The target was an N-acetyltransferase from a Clostridiales bacterium: MPGRVSSLRGLYIGYTIDTSNKKKEGNRLEILFDKNRFYAGDNKARPLAQITFTKPNDGLIVVDHTFTDPSLRGQGIARKLVEKVADHARQEGLKVGATCSYALKVLQEEQFNDIFQA

The starting binder was a nanobody: QVKLEESGGGSVQAGGSLRLSCAASGHISDDARMGWFRQVPGKEREGVARISRSSGSTWYADSVRDRFTISQDNAKNTVYLQMNSLKLEDTAIYYCTLVQTIDTRLNKVKRVWGQGTQVTVSS

Residues are numbered sequentially along each chain, without an antibody numbering scheme. All structures and binding effects described here were predicted by computation, and none was measured.

The site comprised the target's helix around Arg90 to Glu92, the following stretch from Gly93 to Ala98, the Asn57 to Leu60 segment, and the tail from Asn113 to Ala118. The nanobody met it with all three CDR loops and part of its framework, often through hydrogen bonds to exposed backbone. Each variant was built on the working design, the best found up to that point.

The first variant changed Asp31 to Thr in CDR1 and Val99 to Phe in CDR3. Both original residues touched the target's Lys95, through a backbone hydrogen bond and through packing, respectively. Versus the starting design, the pair was predicted to bind far worse. No reliable pose emerged. The larger ring may have crowded Lys95, but either substitution could have been responsible.

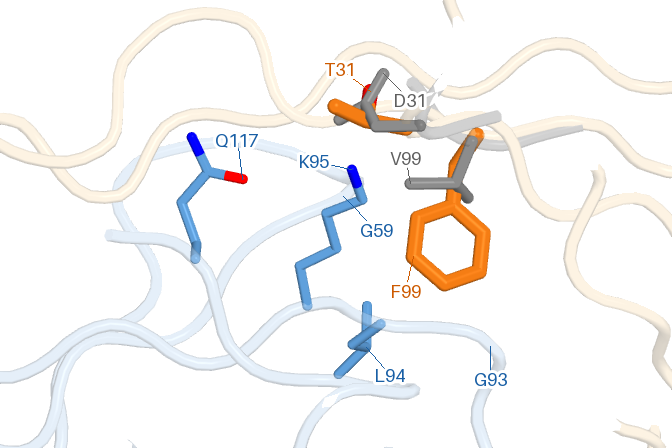
Val99 to Phe and Asp31 to Thr overlaid on the earlier pose near target Gly93 to Lys95, with old side chains gray, new ones orange and target residues blue. Each close-up shows one of several predicted models, with close polar atoms joined by dashes; a bond that most other predictions lack is treated as absent in the text.

Next came Ser55 to Lys in CDR2 and Asn107 to Arg in CDR3. The serine had no stable contact, and the asparagine hydrogen-bonded to the target's Gln117. The predicted effect on affinity was beneficial, and both substitutions entered the working design. The new lysine rested against target Asn113, while the arginine grazed a patch including Leu60, Val62, Ala98 and Gln117. Longer reach plausibly helped at one or both positions.

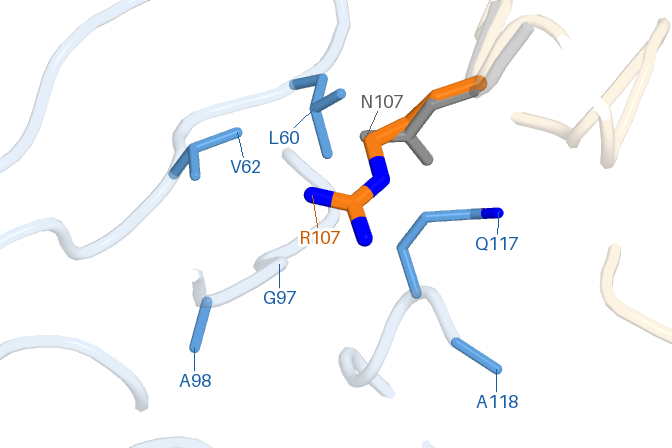
Asn107 to Arg beside target Leu60, Val62, Ala98 and Gln117.

Arg33 to Trp in CDR1 was combined with Lys108 to Tyr in CDR3. The arginine hydrogen-bonded to the backbone of target Ala89 and Leu94, while the lysine made no lasting contact. This variant was probably a weaker binder than the working design. Tryptophan lay against target Gly93 and Lys95, and tyrosine against Asn57. The added packing apparently did not repay the disturbance, which extended to the binder's Arg50.

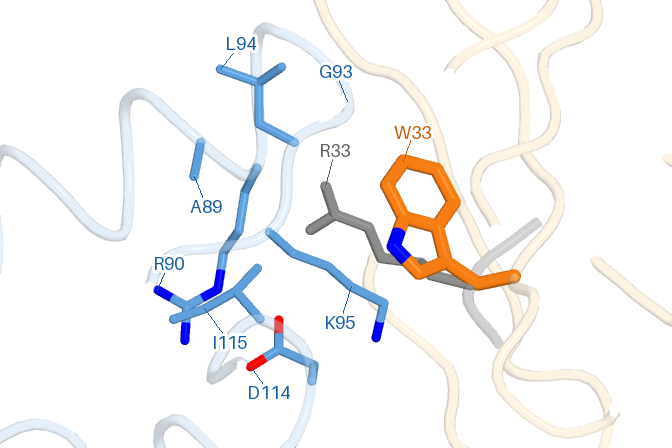
Arg33 to Trp beside target Ala89, Gly93, Leu94 and Lys95.

Arg111 to Lys was tried alone. This CDR3 arginine formed a salt bridge with target Asp58 and bonded to the backbone of Asp58, Glu92 and Gly93, but lay near the target's positive Lys55. The variant was predicted to bind far better and became the working design. Lysine kept the Glu92 bond and packed against Gly93 and Leu94. Its smaller charged tip may have fitted the backbone better while escaping repulsion from target Lys55, evidently outweighing the lost salt bridge.

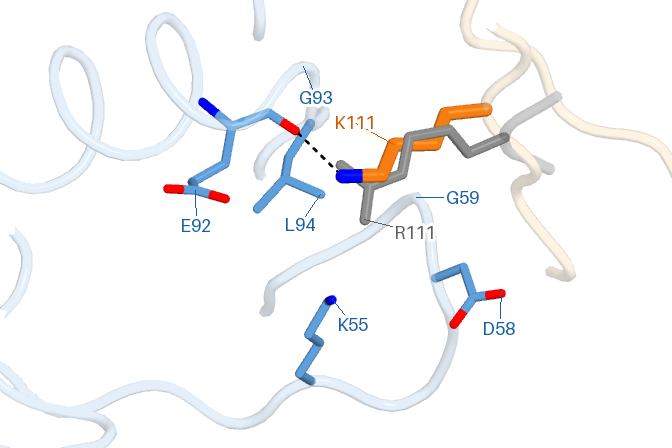
Arg111 to Lys among target Lys55, Asp58, Glu92, Gly93 and Leu94.

Another variant paired Arg33 to Gln with Trp59 to Asp in CDR2. Arg33 now lay against target Lys95 and Asp114 and bonded to the backbone of Asn113 and Phe116; Trp59 covered Arg90 and Asp114. The computed effect was strongly detrimental. The pose shifted, leaving glutamine bonded to the Asp114 backbone and aspartate against Arg90. A complementary charge was perhaps a poor replacement for the broad ring, though the substitutions were not tested separately.

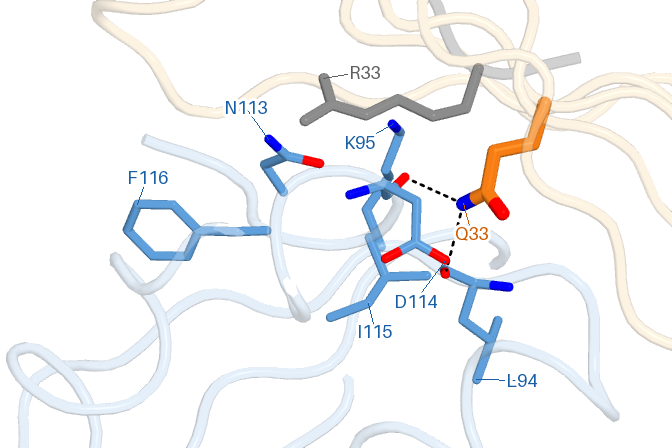
Arg33 to Gln beside target Lys95 and Asn113 to Phe116.

Arg50 to Gly in CDR2 accompanied Arg107 to Lys. Arg50 touched target Arg90, bonded to the Leu94 and Asp114 backbone, and formed a salt bridge with Asp114. Arg107 contacted Asn57, Leu60, Gln117 and Ala118. The variant was probably about as good a binder as the working design, which was retained. Glycine made no stable contact, while lysine still reached Gln117 and Ala118. In the shifted pose, the binder's Arg33 took over the Asp114 salt bridge, possibly compensating for the loss.

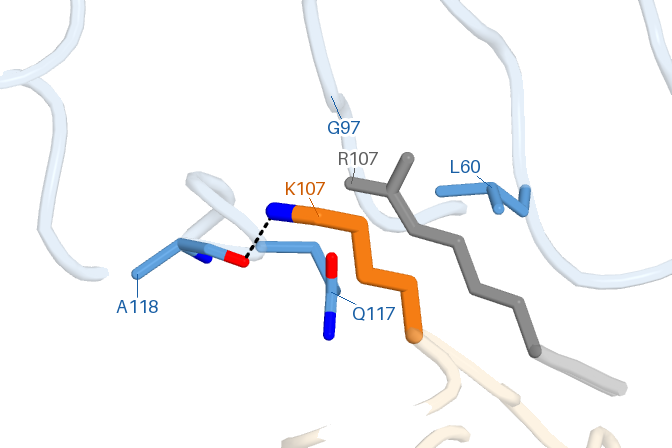
Arg107 to Lys beside target Leu60, Gln117 and Ala118.

Val109 to Trp altered a CDR3 residue that packed against target Gly59 and Leu60 and made backbone hydrogen bonds with Asn57 and Gly59. Versus the working design, it was predicted to bind far worse. The complex could not be modelled with confidence. Where two backbones approached so closely, there was probably no room for an indole ring.

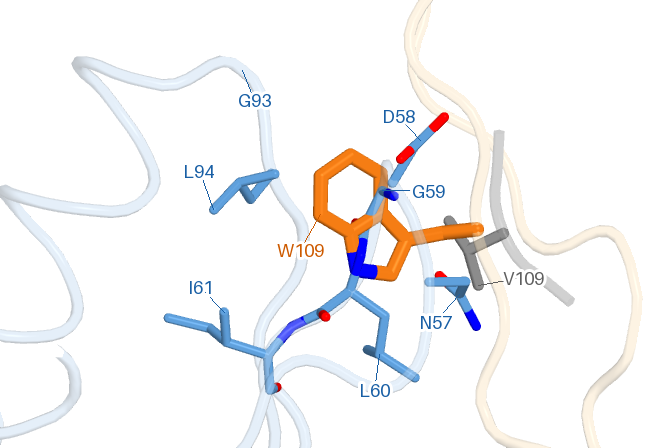
Val109 to Trp overlaid on the earlier pose near target Asn57 to Leu60.

Arg33 to Val removed the side chain that spanned target Lys95 and the tail. The expected effect on affinity was detrimental. The nanobody adopted a different pose, with valine against target Gln108 and Ala118. A short, branched side chain may have been unable to support the original arrangement.

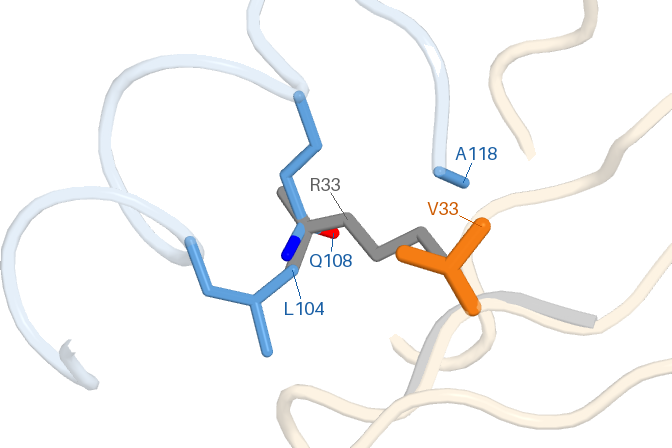
Arg33 to Val near target Leu104, Gln108 and Ala118, with the old binder overlaid on the new pose.

Trp59 to Tyr substituted a smaller aromatic ring for the one covering target Arg90 and Asp114. This variant was probably the weaker binder. Tyrosine touched Arg90 and Gln91 but not Asp114, and the binder's Arg33 lost its bonds to the tail. Tryptophan's greater surface seemed to suit the face of the helix better.

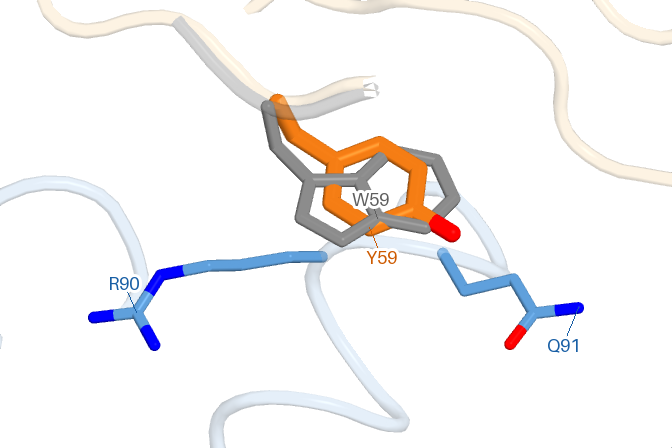
Trp59 to Tyr beside target Arg90 and Gln91, with the old binder overlaid on the new pose.

Thr101 to Ile and Lys111 to Leu made CDR3 more hydrophobic. The threonine hydrogen-bonded to target Gln117, and the lysine to the Glu92 backbone. Together they were predicted to bind far worse than the working design. No credible pose was found. Neither new side chain could donate a hydrogen bond, a likely cost at either position.

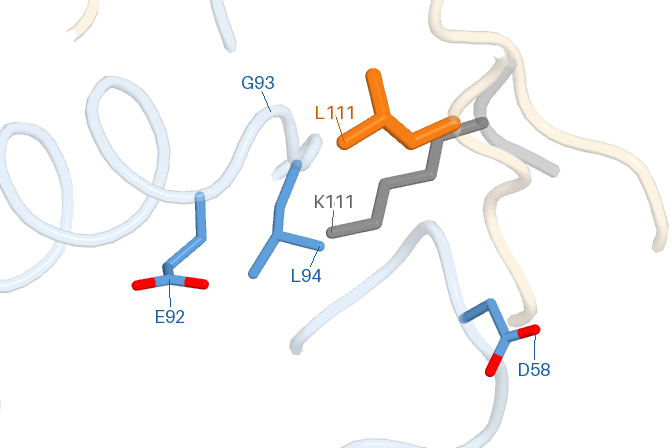
Lys111 to Leu overlaid on the earlier pose near target Asp58 and Glu92 to Leu94.

Ser57 to Ile in CDR2, Arg107 to Phe and Lys111 to Arg came together. The serine bonded to target Asn113, the arginine to the Gln117 and Ala118 backbone, and the lysine to that of Glu92. The modelled effect was detrimental. In a shifted pose, isoleucine touched Asn113 and Asp114, and phenylalanine kept Asn57 and Leu60 but lost the tail. Arg111 regained the Asp58 salt bridge and again approached target Lys55. That reversal alone might have explained the decline.

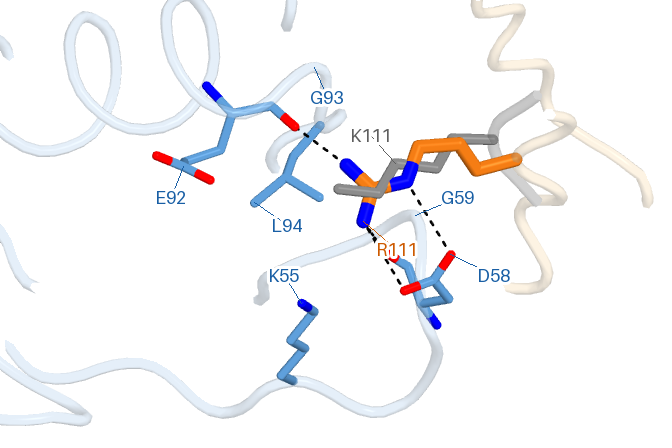
Lys111 to Arg among target Lys55, Asp58 and Glu92.

Arg50 to Ile was paired with Val109 to Asn, replacing the binder's links to target Arg90, Leu94 and Asp114 and its packing against Gly59 and Leu60. This variant was probably much the weaker binder. Its pose was uncertain. Since Arg50 had been dispensable in one earlier setting, suspicion fell on a polar amide beside Leu60, although the branched isoleucine might also have fitted badly.

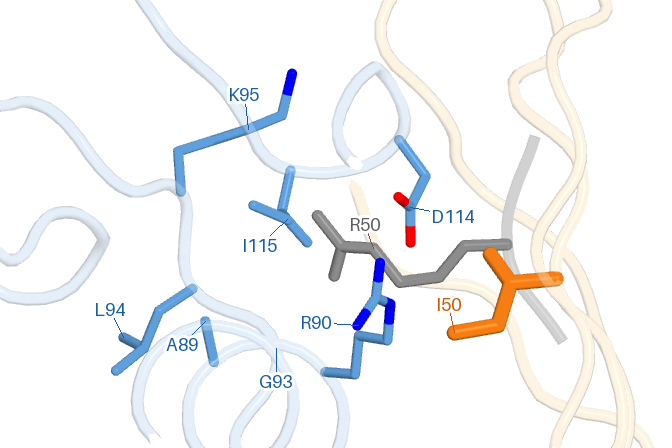
Arg50 to Ile near target Arg90, Leu94 and Asp114.

Arg50 to Tyr, Arg107 to Ser and Lys108 to Gln removed three positive charges. Both arginines bonded to the target's tail, while the lysine only brushed Asn57. Versus the working design, the combination was predicted to bind worse. The pose moved: tyrosine lay against target Arg90, serine only skimmed Leu60, Gln117 and Ala118, and glutamine had no stable partner. Losing both long hydrogen-bond donors probably loosened the hold on the tail.

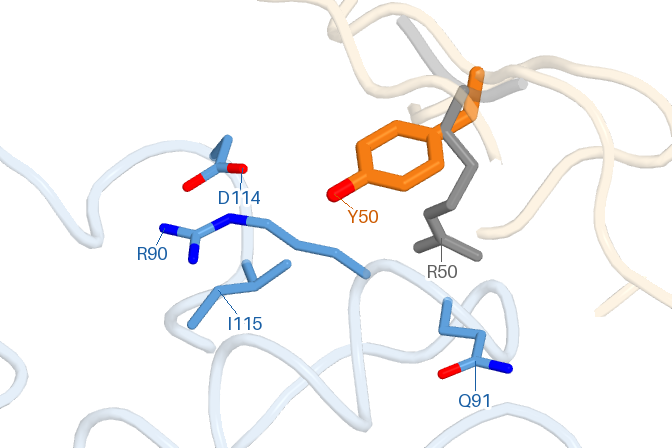
Arg50 to Tyr near target Arg90, Gln91 and Asp114, with the old binder overlaid on the new pose.

Ser29 to Leu in CDR1 was combined with Arg33 to Leu and Ser57 to His. Ser29 had no regular contact, Arg33 bonded to the tail but sat near the target's like-charged Lys95, and Ser57 bonded to Asn113. The predicted effect was beneficial, and all three were carried forward. Leu29 remained unengaged, Leu33 lightly touched target Leu94, Lys95, Asp114 and Ile115, and His57 packed against and hydrogen-bonded to Asp114. The histidine may have replaced the arginine's hold on the tail without its repulsion, but no variant isolated either contribution.

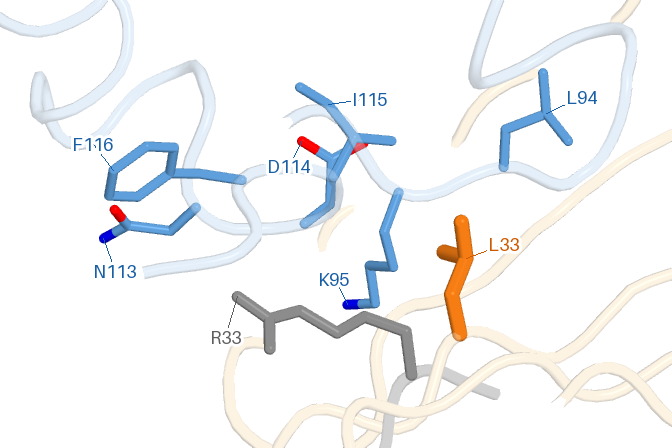
Arg33 to Leu beside target Leu94, Lys95, Asp114 and Ile115.

Leu33 to Val shortened the side chain making those light contacts. The variant was probably a far weaker binder than the working design. Valine touched only target Asp114, and the binder's Thr104 lost its backbone bond to Gln117. As both valine variants had the same neutral charge as leucine, length and shape appeared to matter here beyond any relief of repulsion.

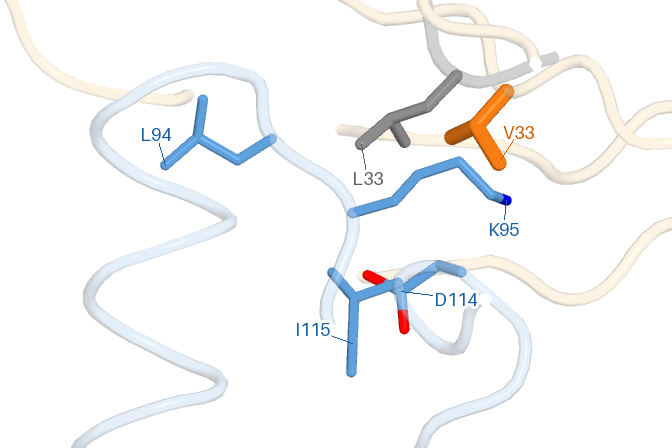
Leu33 to Val beside target Leu94, Lys95, Asp114 and Ile115.

Val109 to Ile added one carbon to a residue packed against target Gly59, Leu60 and Lys95. It was predicted to bind worse than the working design. Isoleucine kept the same partners, so the contacts did not explain the loss, though a tight space would also account for the tryptophan result.

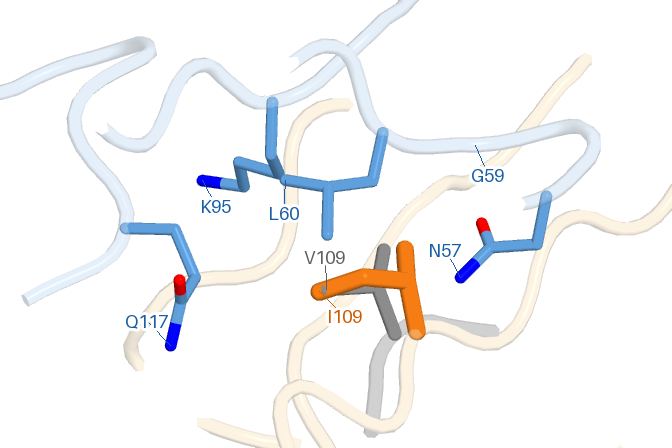
Val109 to Ile beside target Gly59, Leu60 and Lys95.

The best design overall carried Ser29 to Leu, Arg33 to Leu, Ser55 to Lys, Ser57 to His, Asn107 to Arg and Arg111 to Lys. It had a confidently modelled interface and was predicted to bind far better than the start.

Its sequence was: QVKLEESGGGSVQAGGSLRLSCAASGHILDDALMGWFRQVPGKEREGVARISRSKGHTWYADSVRDRFTISQDNAKNTVYLQMNSLKLEDTAIYYCTLVQTIDTRLRKVKKVWGQGTQVTVSS

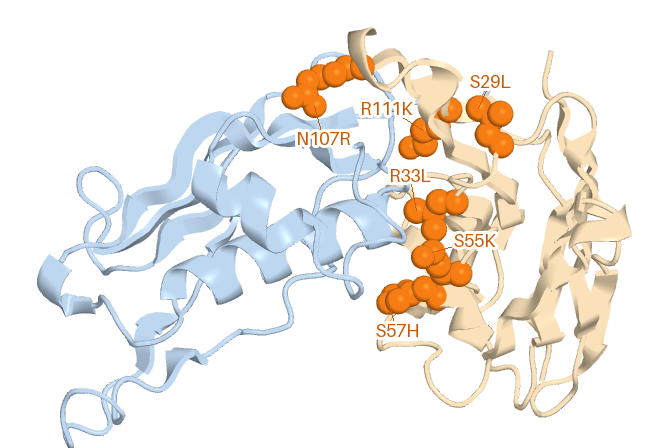
The whole final complex, with the target pale blue, the binder pale orange and side chains that differ from the start as orange spheres.

The predictions favored a binder whose CDR3 fitted closely against the target's backbone. The clearest preferences were lysine over arginine at binder position 111, bonding to target Glu92, and valine at 109, against Gly59 and Leu60. Tryptophan at 59 suited the helix at Arg90, and leucine at 33 was preferred to valine between Lys95 and the tail. Evidence from combined substitutions supported a long positive side chain at 107, reaching Gln117, and histidine at 57, bonding to Asp114. Asp31 and Val99 at target Lys95, Thr101 at Gln117 and Arg50 along the helix completed the core, although Arg50 could be spared in one setting. The predictions disfavored extra bulk at 109, valine at 33, a smaller residue at 59 and, less certainly, hydrophobic replacements for CDR3's hydrogen-bond donors.